# Side-chain requirements of a minibinder against a LAGLIDADG domain protein

A surface that mixes exposed hydrocarbon with charged groups poses a chemical problem: a binder must cover the nonpolar side chains without stripping water from charges it cannot compensate. The largely helical site considered here, on a homing endonuclease LAGLIDADG domain-containing protein from unclassified Nitrososphaerota, is such a surface, with methionines and leucines lying among acidic residues and arginines. All structures and changes in binding described below come from computation rather than measurement.

Target sequence: MGAMAALAAEMDRREREDMTPMRLLVLLLGTMGEIKHKTRLQKYAFLADSQYSQSQDGSKTKDLVCRWKLHRCGPFSEYLDLCVREAMDARLVTASEIRANKSRHTTYRLTVRGNAEHRRLLQSRKRVSRSIRGLLARFQHDSSEAALAKLVAKTTLETNLPGPAHAAC

Starting minibinder, 85 residues: SVEPFKASLRRQLQRSLSFTIAFLEFLENLDKIYAEMIAAVRAAGGGGAADARIAALRQQKKELRKELTKEFKKEYKKELRRKRR

Predicted starting complex, target first:
């Protein structure tokens, strides 16, 4: 009776205070403005998730917010991929395709509604938002793919992800 | 009584950007809390009483997940009807 109510209150506290994949996605797109390609979105999200986990007391928890597994081309989160689809269905995120030089480029951005949610998160999570912004500042101008891949590979080794052996792309 | 958990789920769904994601996150947090409780029982010492406590916690979580899934389905149907208007 009282014990169950206390546990339910803890559920509410974790929902209010913990980072979630949806919140991470909104903060990421709000910070970057736009992100080209799903693979790049996954890489930036992995770096941001890893930074957030390190900024918590490392002895207490090392749980990444997105459920990362090692795939052929590095870390991938099916849960984050689901969050992107749900965010698009909820009209928080848009994906546009631009044809240039016979190539197709998918670009992810926040909608007006998504930006409103980003502003709410900035107010309620100032420290985390600042930390993510600091990490990603170096990549706001489309840094080299090789540099991004190297940082992701280094971070992957440091986080000891579950799954099969690493596969370099 | 499982009602406090159902009330918590309803509140979180009401605030959420996506019912599907909110429910998955709710279940993950539930699993984590029960894992922490089980770990605490083990750390306090072993024996038959500890094993019985752990088994009871696992069964309690299983029952909660069933009840919360029923509550989610009910709330999700309400949300779909609301959006069709």
């Amino acid at each position: 009776m009282g014990a169950m109510a206390a546990l339910a209150a803890e559920m509410d506290r974790r929902e209010r205070e913990d980072m979630t994949p949806m919140r991470l996605l909104v903060l990421l797109l709000g910070t970057m403005g736009e992100i080209k390609h799903k693979t790049r979105l996954q890489k930036y999200a992995f770096l941001a998730d890893s930074q957030y986990s390190q900024s918590q007391d490392g002895s207490k928890t090392k749980d990444l917010v997105c459920r990362w597994k090692l795939h052929r081309c590095g870390p991938f989160s099916e849960y984050l991929d689901l969050c992107v689809r749900e965010a698009m269905d909820a009209r928080l995120v848009t994906a546009s395709e631009i044809r240039a030089n016979k190539s197709r480029h998918t670009t992810y951005r926040l909608t007006v509604r998504g930006n409103a949610e980003h502003r709410r998160l900035l107010q309620s999570r100032k420290r985390v938002s600042r930390s993510i912004r600091g990490l990603l500042a170096r990549f706001q101008h489309d840094s080299s793919e090789a540099a991004l891949a190297k940082l992701v590979a280094k971070t992957t080794l440091e986080t000891n992800l579950p799954g099969p052996a690493h596969a370099a792309c | 009584s499982v009602e406090p958990f159902k009330a918590s789920l309803r509140r979180q769904l009401q605030r959420s950007l996506s019912f599907t994601i909110a429910f998955l996150e709710f279940l993950e947090n539930l699993d984590k809390i029960y894992a922490e409780m089980i770990a605490a029982v083990r750390a306090a010492g072993g024996g038959g009483a500890a094993d019985a406590r752990i088994a009871a916690l696992r069964q309690q979580k299983k029952e909660l997940r069933k009840e919360l899934t029923k509550e989610f389905k009910k709330e999700y149907k309400k949300e779909l009807r609301r959006k069709r208007r």

Each mutant is made from, and compared with, the working design, meaning the best binder up to that point. Edits always refer to the binder, and target residues are identified as such.

## S18R

S18, in the loop between the binder's first two helices, hydrogen-bonds to target E86. For binding, S18R is predicted to be very harmful, and serine stays. Arginine forms a salt bridge with target E86 and reaches target A90, so its bulk may cost more than the charge pair returns.

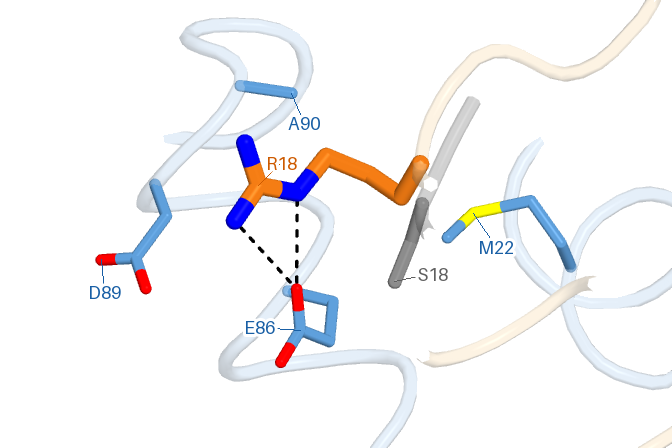
S18R near target M22, E86, D89 and A90, with the old side chain gray, the new one orange and target residues blue. Only one of the repeated predictions is pictured each time, with dashes for its possible hydrogen bonds; the description keeps to bonds found in a majority of the models.

## I33Y

I33, on binder helix 2, rests against target E10, M11 and R14. In the model, tyrosine seems to hurt binding badly and is dropped. The ring trades target M11 for L7, while binder L24 loses target Y79, suggesting that the helix shifts.

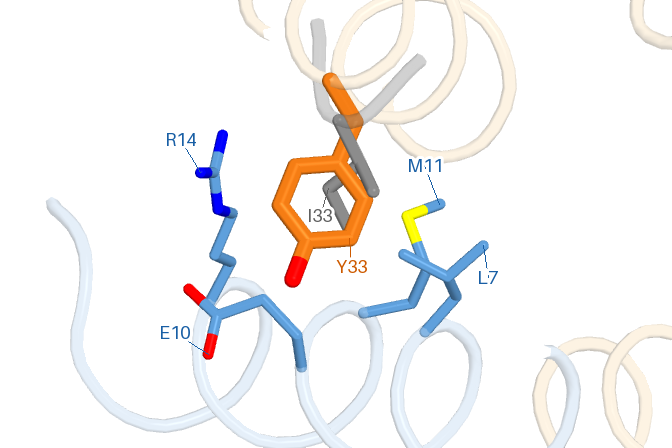
I33Y among target L7, E10, M11 and R14.

## I33F

Phenylalanine offers a ring without the hydroxyl to the same partners, target E10, M11 and R14. I33F is expected to strongly disfavor complex formation, so isoleucine remains. The local contacts survive and binder E28 gains target Y79, but binder L24 and N29 lose target Y79 and R14, respectively. Both aromatic rings appear too large here.

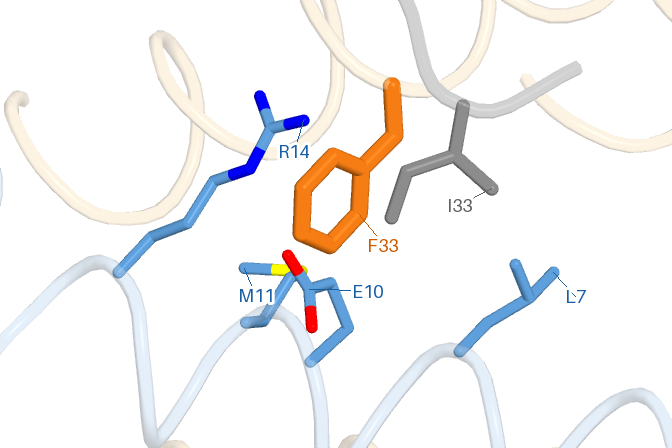
I33F among target L7, E10, M11 and R14.

## I21S+E36Q

On helix 2, I21 nestles among target M22, L82, C83 and E86, and E36 pairs with target R14. The computed effect of I21S+E36Q on binding is severely harmful, and neither edit is kept. No reliable bound arrangement emerges. Losing the nonpolar anchor, the salt bridge or both could be responsible.

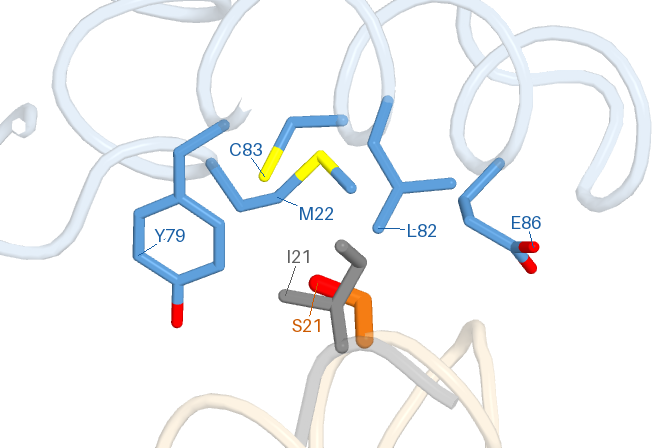
I21S with target M22, Y79, L82, C83 and E86.

## R11Y

R11, on helix 1, makes a salt bridge with target D12. As modelled, R11Y seems binding-neutral, and the working design is unchanged. Tyrosine finds no lasting partner, which implies that this bridge contributes little.

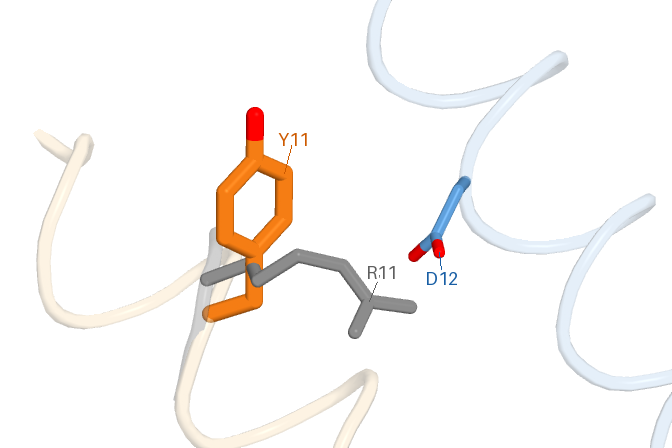
R11Y beside target D12.

## S18N

Asparagine is a somewhat larger polar substitute for the loop serine that bonds to target E86. The prediction is that S18N disfavors complex formation, so it is set aside. Asparagine touches that glutamate without hydrogen-bonding to it, and probably adds volume with no compensation.

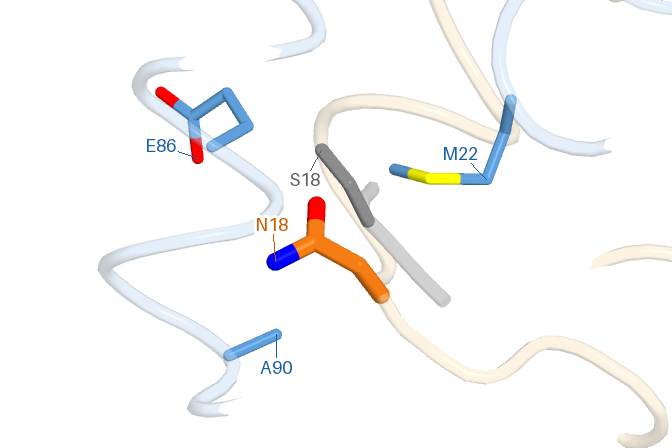
S18N near target M22, E86 and A90.

## F5N+R11H

On helix 1, F5 covers target M4, L7, A8 and M11, while R11 pairs with target D12. For predicted binding, F5N+R11H is very damaging and is discarded. The binder cannot be placed with confidence. Because tyrosine is tolerated at position 11, the polar residue at position 5 is the likelier cause, although neither edit is tested alone.

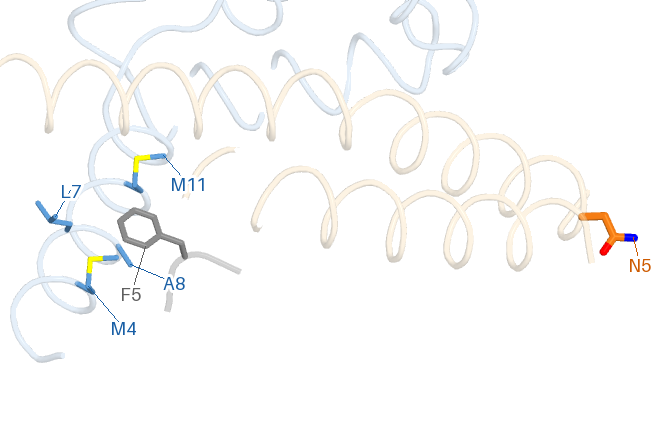
F5N, superimposed on the working design's pose, with target M4, L7, A8 and M11.

## F5L

Leucine puts a smaller hydrocarbon where F5 meets target M4, L7, A8 and M11. It seems to make little difference to computed binding, and phenylalanine is retained. Leucine reaches only target L7, a residue that binder L30 now touches in place of M37. Such repacking may offset the smaller side chain.

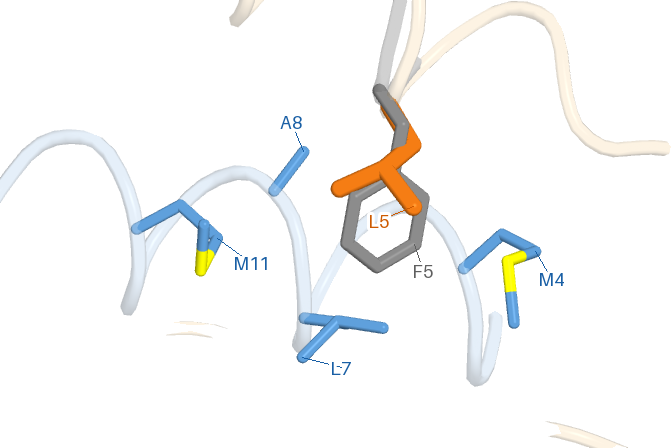
F5L against target M4, L7, A8 and M11.

## P4T+S8K

Early in helix 1, P4 lies on target A5 and S8 hydrogen-bonds to target D12. P4T+S8K is expected to disfavor the complex heavily and is not adopted. Threonine only grazes target A8. Lysine forms a salt bridge with target D12, but binder Q12 loses its hydrogen bonds to target D12 and the target M11 backbone. Either edit might disturb this close polar fit.

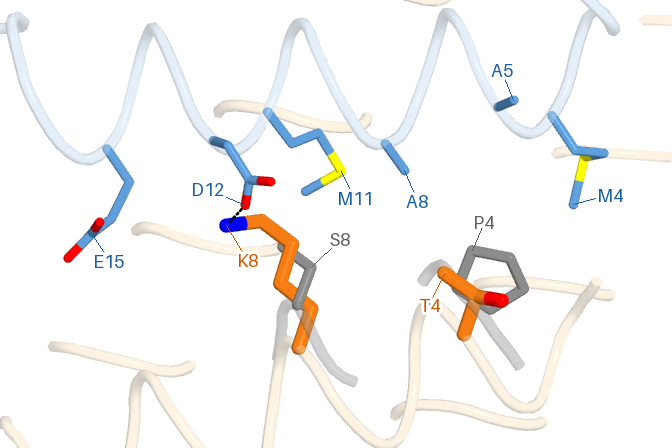
P4T+S8K alongside target M4, A5, A8, M11, D12 and E15.

## S18K

Lysine brings a long, flexible cation to the loop position where serine bonds to target E86. For binding, the edit is predicted to be harmful, and serine again stays. Lysine reaches target D89 and A90 instead, forming a salt bridge with the aspartate, while binder I21 loses target C83. Together with arginine and asparagine, this suggests limited room.

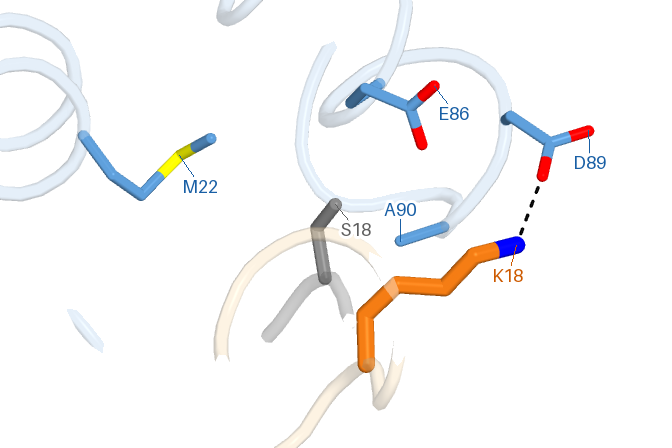
S18K near target M22, E86, D89 and A90.

## E25V+E28D

Midway along helix 2, E25 touches target T20 and E28 pairs with target R67. In the model, E25V+E28D seems to help binding, and it becomes the working design. Valine contacts target T20 and P21, with a backbone hydrogen bond to target Y79, while aspartate preserves the salt bridge. A better nonpolar match, a shorter acid or both may explain the gain.

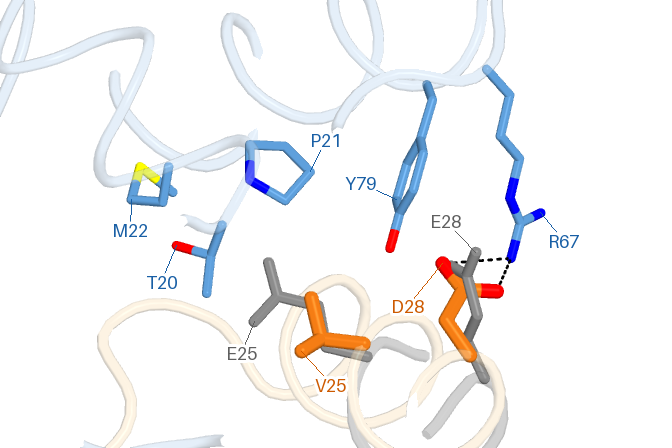
E25V+E28D with target T20, P21, M22, R67 and Y79.

## I21L+D28T

I21 now sits against target L82, C83 and E86, and D28 pairs with target R67. I21L+D28T likely disfavors complex formation, according to the prediction, and is dropped. Leucine contacts target M22 and C83, and threonine exchanges the salt bridge for a hydrogen bond to target Y79. The effects of altered shape and lost charge cannot be separated.

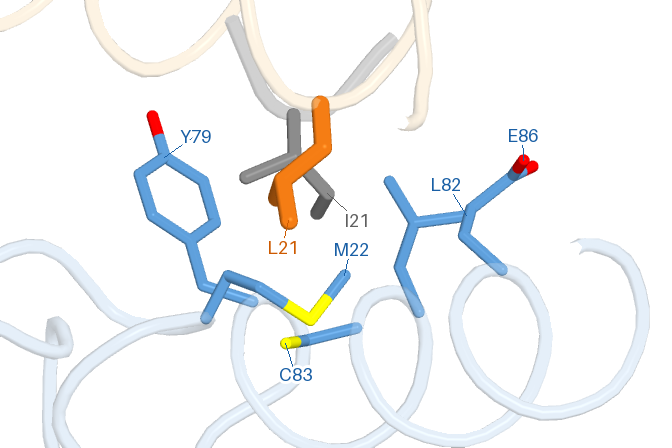
I21L among target M22, Y79, L82, C83 and E86.

## L17P

L17, in the binder's loop, leans on target L92 and E117. For modelled binding, L17P is beneficial and is carried forward. Proline keeps target L92 and meets target M22 in place of E117. Its ring may stiffen the loop while presenting hydrocarbon to a more suitable neighbor.

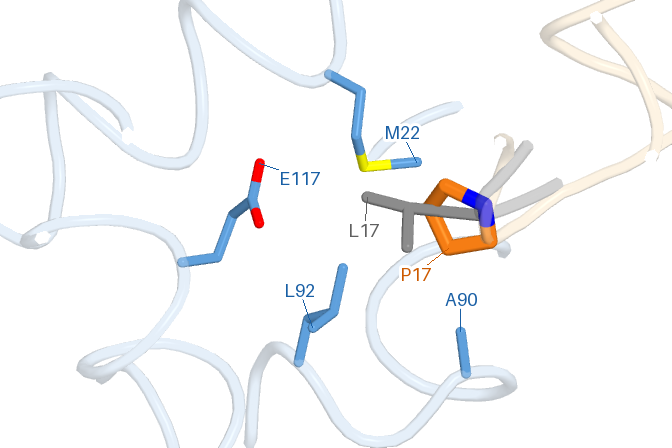
L17P near target M22, A90, L92 and E117.

## N29Y

N29, on helix 2, contacts target M11 and R14. Tyrosine seems to hurt predicted binding, so asparagine remains. The ring keeps both partners, adds target E15 and D18, and hydrogen-bonds to the target R14 backbone. These contacts do not explain the loss.

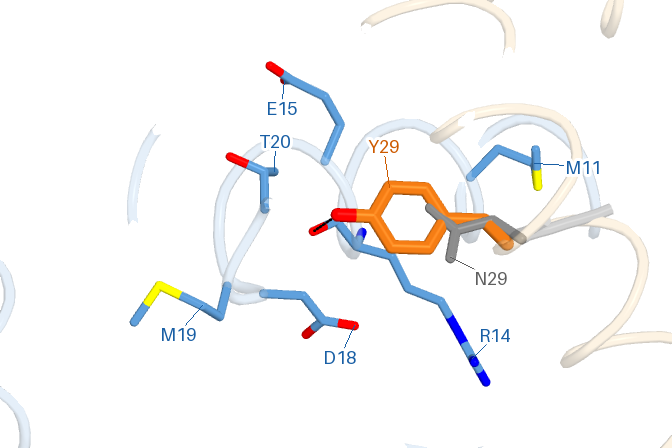
N29Y with target M11, R14, E15, D18, M19 and T20.

## D28Y

This edit puts an aromatic ring in place of the aspartate paired with target R67. D28Y is computed to strongly disfavor the complex and is rejected. Tyrosine lies against target T20, P21, V65 and Y79, but the salt bridge disappears, and binder P17, S18 and I21 each lose an interaction. The ring plausibly displaces the binder as well as removing a useful charge.

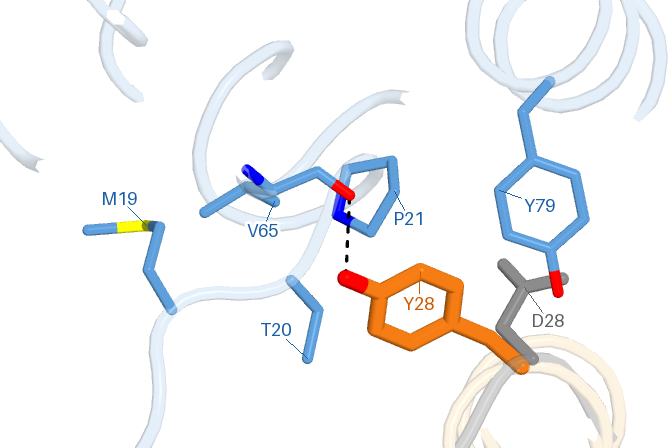
D28Y, with the previous binder superimposed on the new pose, near target M19, T20, P21, V65 and Y79.

## T20I

Binder T20, near the start of helix 2, only brushes target L82 and E86. For binding, T20I is predicted to be inconsequential, and threonine stays. Isoleucine rests on target E86, where extra hydrocarbon presumably earns little.

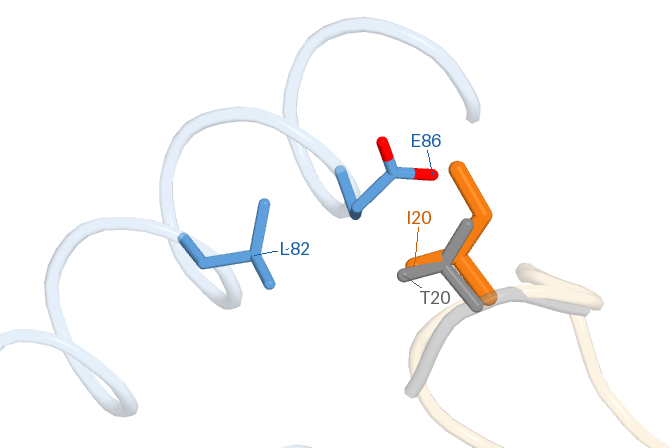
T20I beside target L82 and E86.

## R15T

R15, on helix 1, pairs with target E15 but also lies near the positive charge of target R16. R15T seems neutral for computed binding and is not retained. Threonine makes no persistent contact, so the lost attraction and the relieved repulsion may cancel.

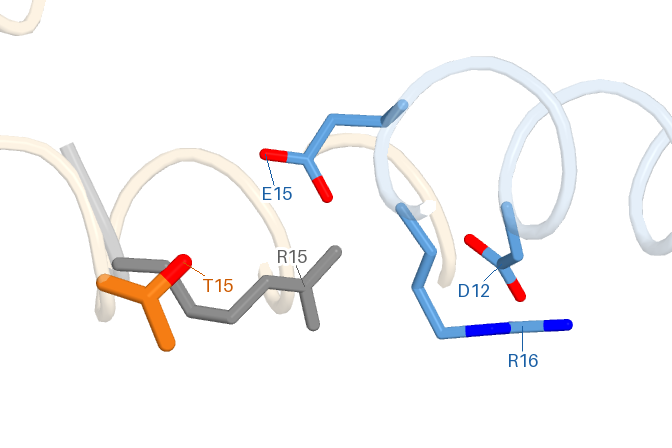
R15T near target D12, E15 and R16.

## S18G

Glycine removes the loop side chain that touches and hydrogen-bonds to target E86. S18G is expected to favor complex formation and joins the working design. Glycine scarcely meets target M22 and E86, but binder T20 now settles on target L82 and hydrogen-bonds to target E86, against which binder I21 no longer packs. Less bulk or greater backbone freedom probably lets the helix reseat.

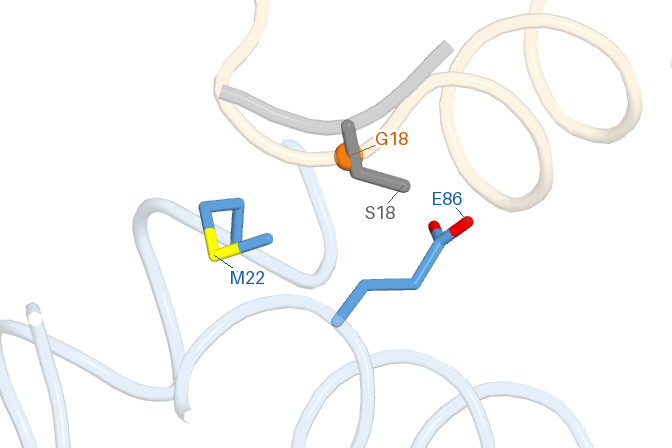
S18G beside target M22 and E86.

## L17P+S18G+E25V+E28D

The best design overall combines these edits. Its predicted binding is far better than that of the starting sequence, and its interface is modelled with confidence.

Final sequence: SVEPFKASLRRQLQRSPGFTIAFLVFLDNLDKIYAEMIAAVRAAGGGGAADARIAALRQQKKELRKELTKEFKKEYKKELRRKRR

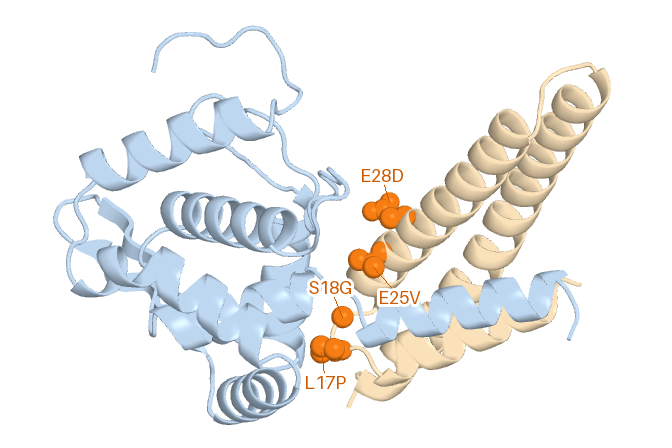
The whole complex, with the target pale blue, the binder pale orange and L17P+S18G+E25V+E28D marked by orange spheres.

The predictions favor a binder that covers two nonpolar patches. Binder F5, F26, L30, I33 and M37 cover the region around target L7 and M11, while binder P17, I21, L24 and V25 cover target P21, M22, Y79, L82 and L92. Position 5 accepts phenylalanine or leucine, and position 33 prefers isoleucine to either ring tried. Isoleucine at 21 and valine at 25 are favored, though only on the evidence of paired edits. The loop does best with proline at 17 and glycine at 18.

Around these patches, the favored design keeps an acid at 28 for target R67 and, with less direct support, serine at 8 for target D12 and glutamate at 36 for target R14. The arginines at binder positions 11 and 15 each appear replaceable. The predictions argue against aromatic rings at 28, 29 and 33 and against side chains larger than serine at 18, even when they offer new contacts or a salt bridge.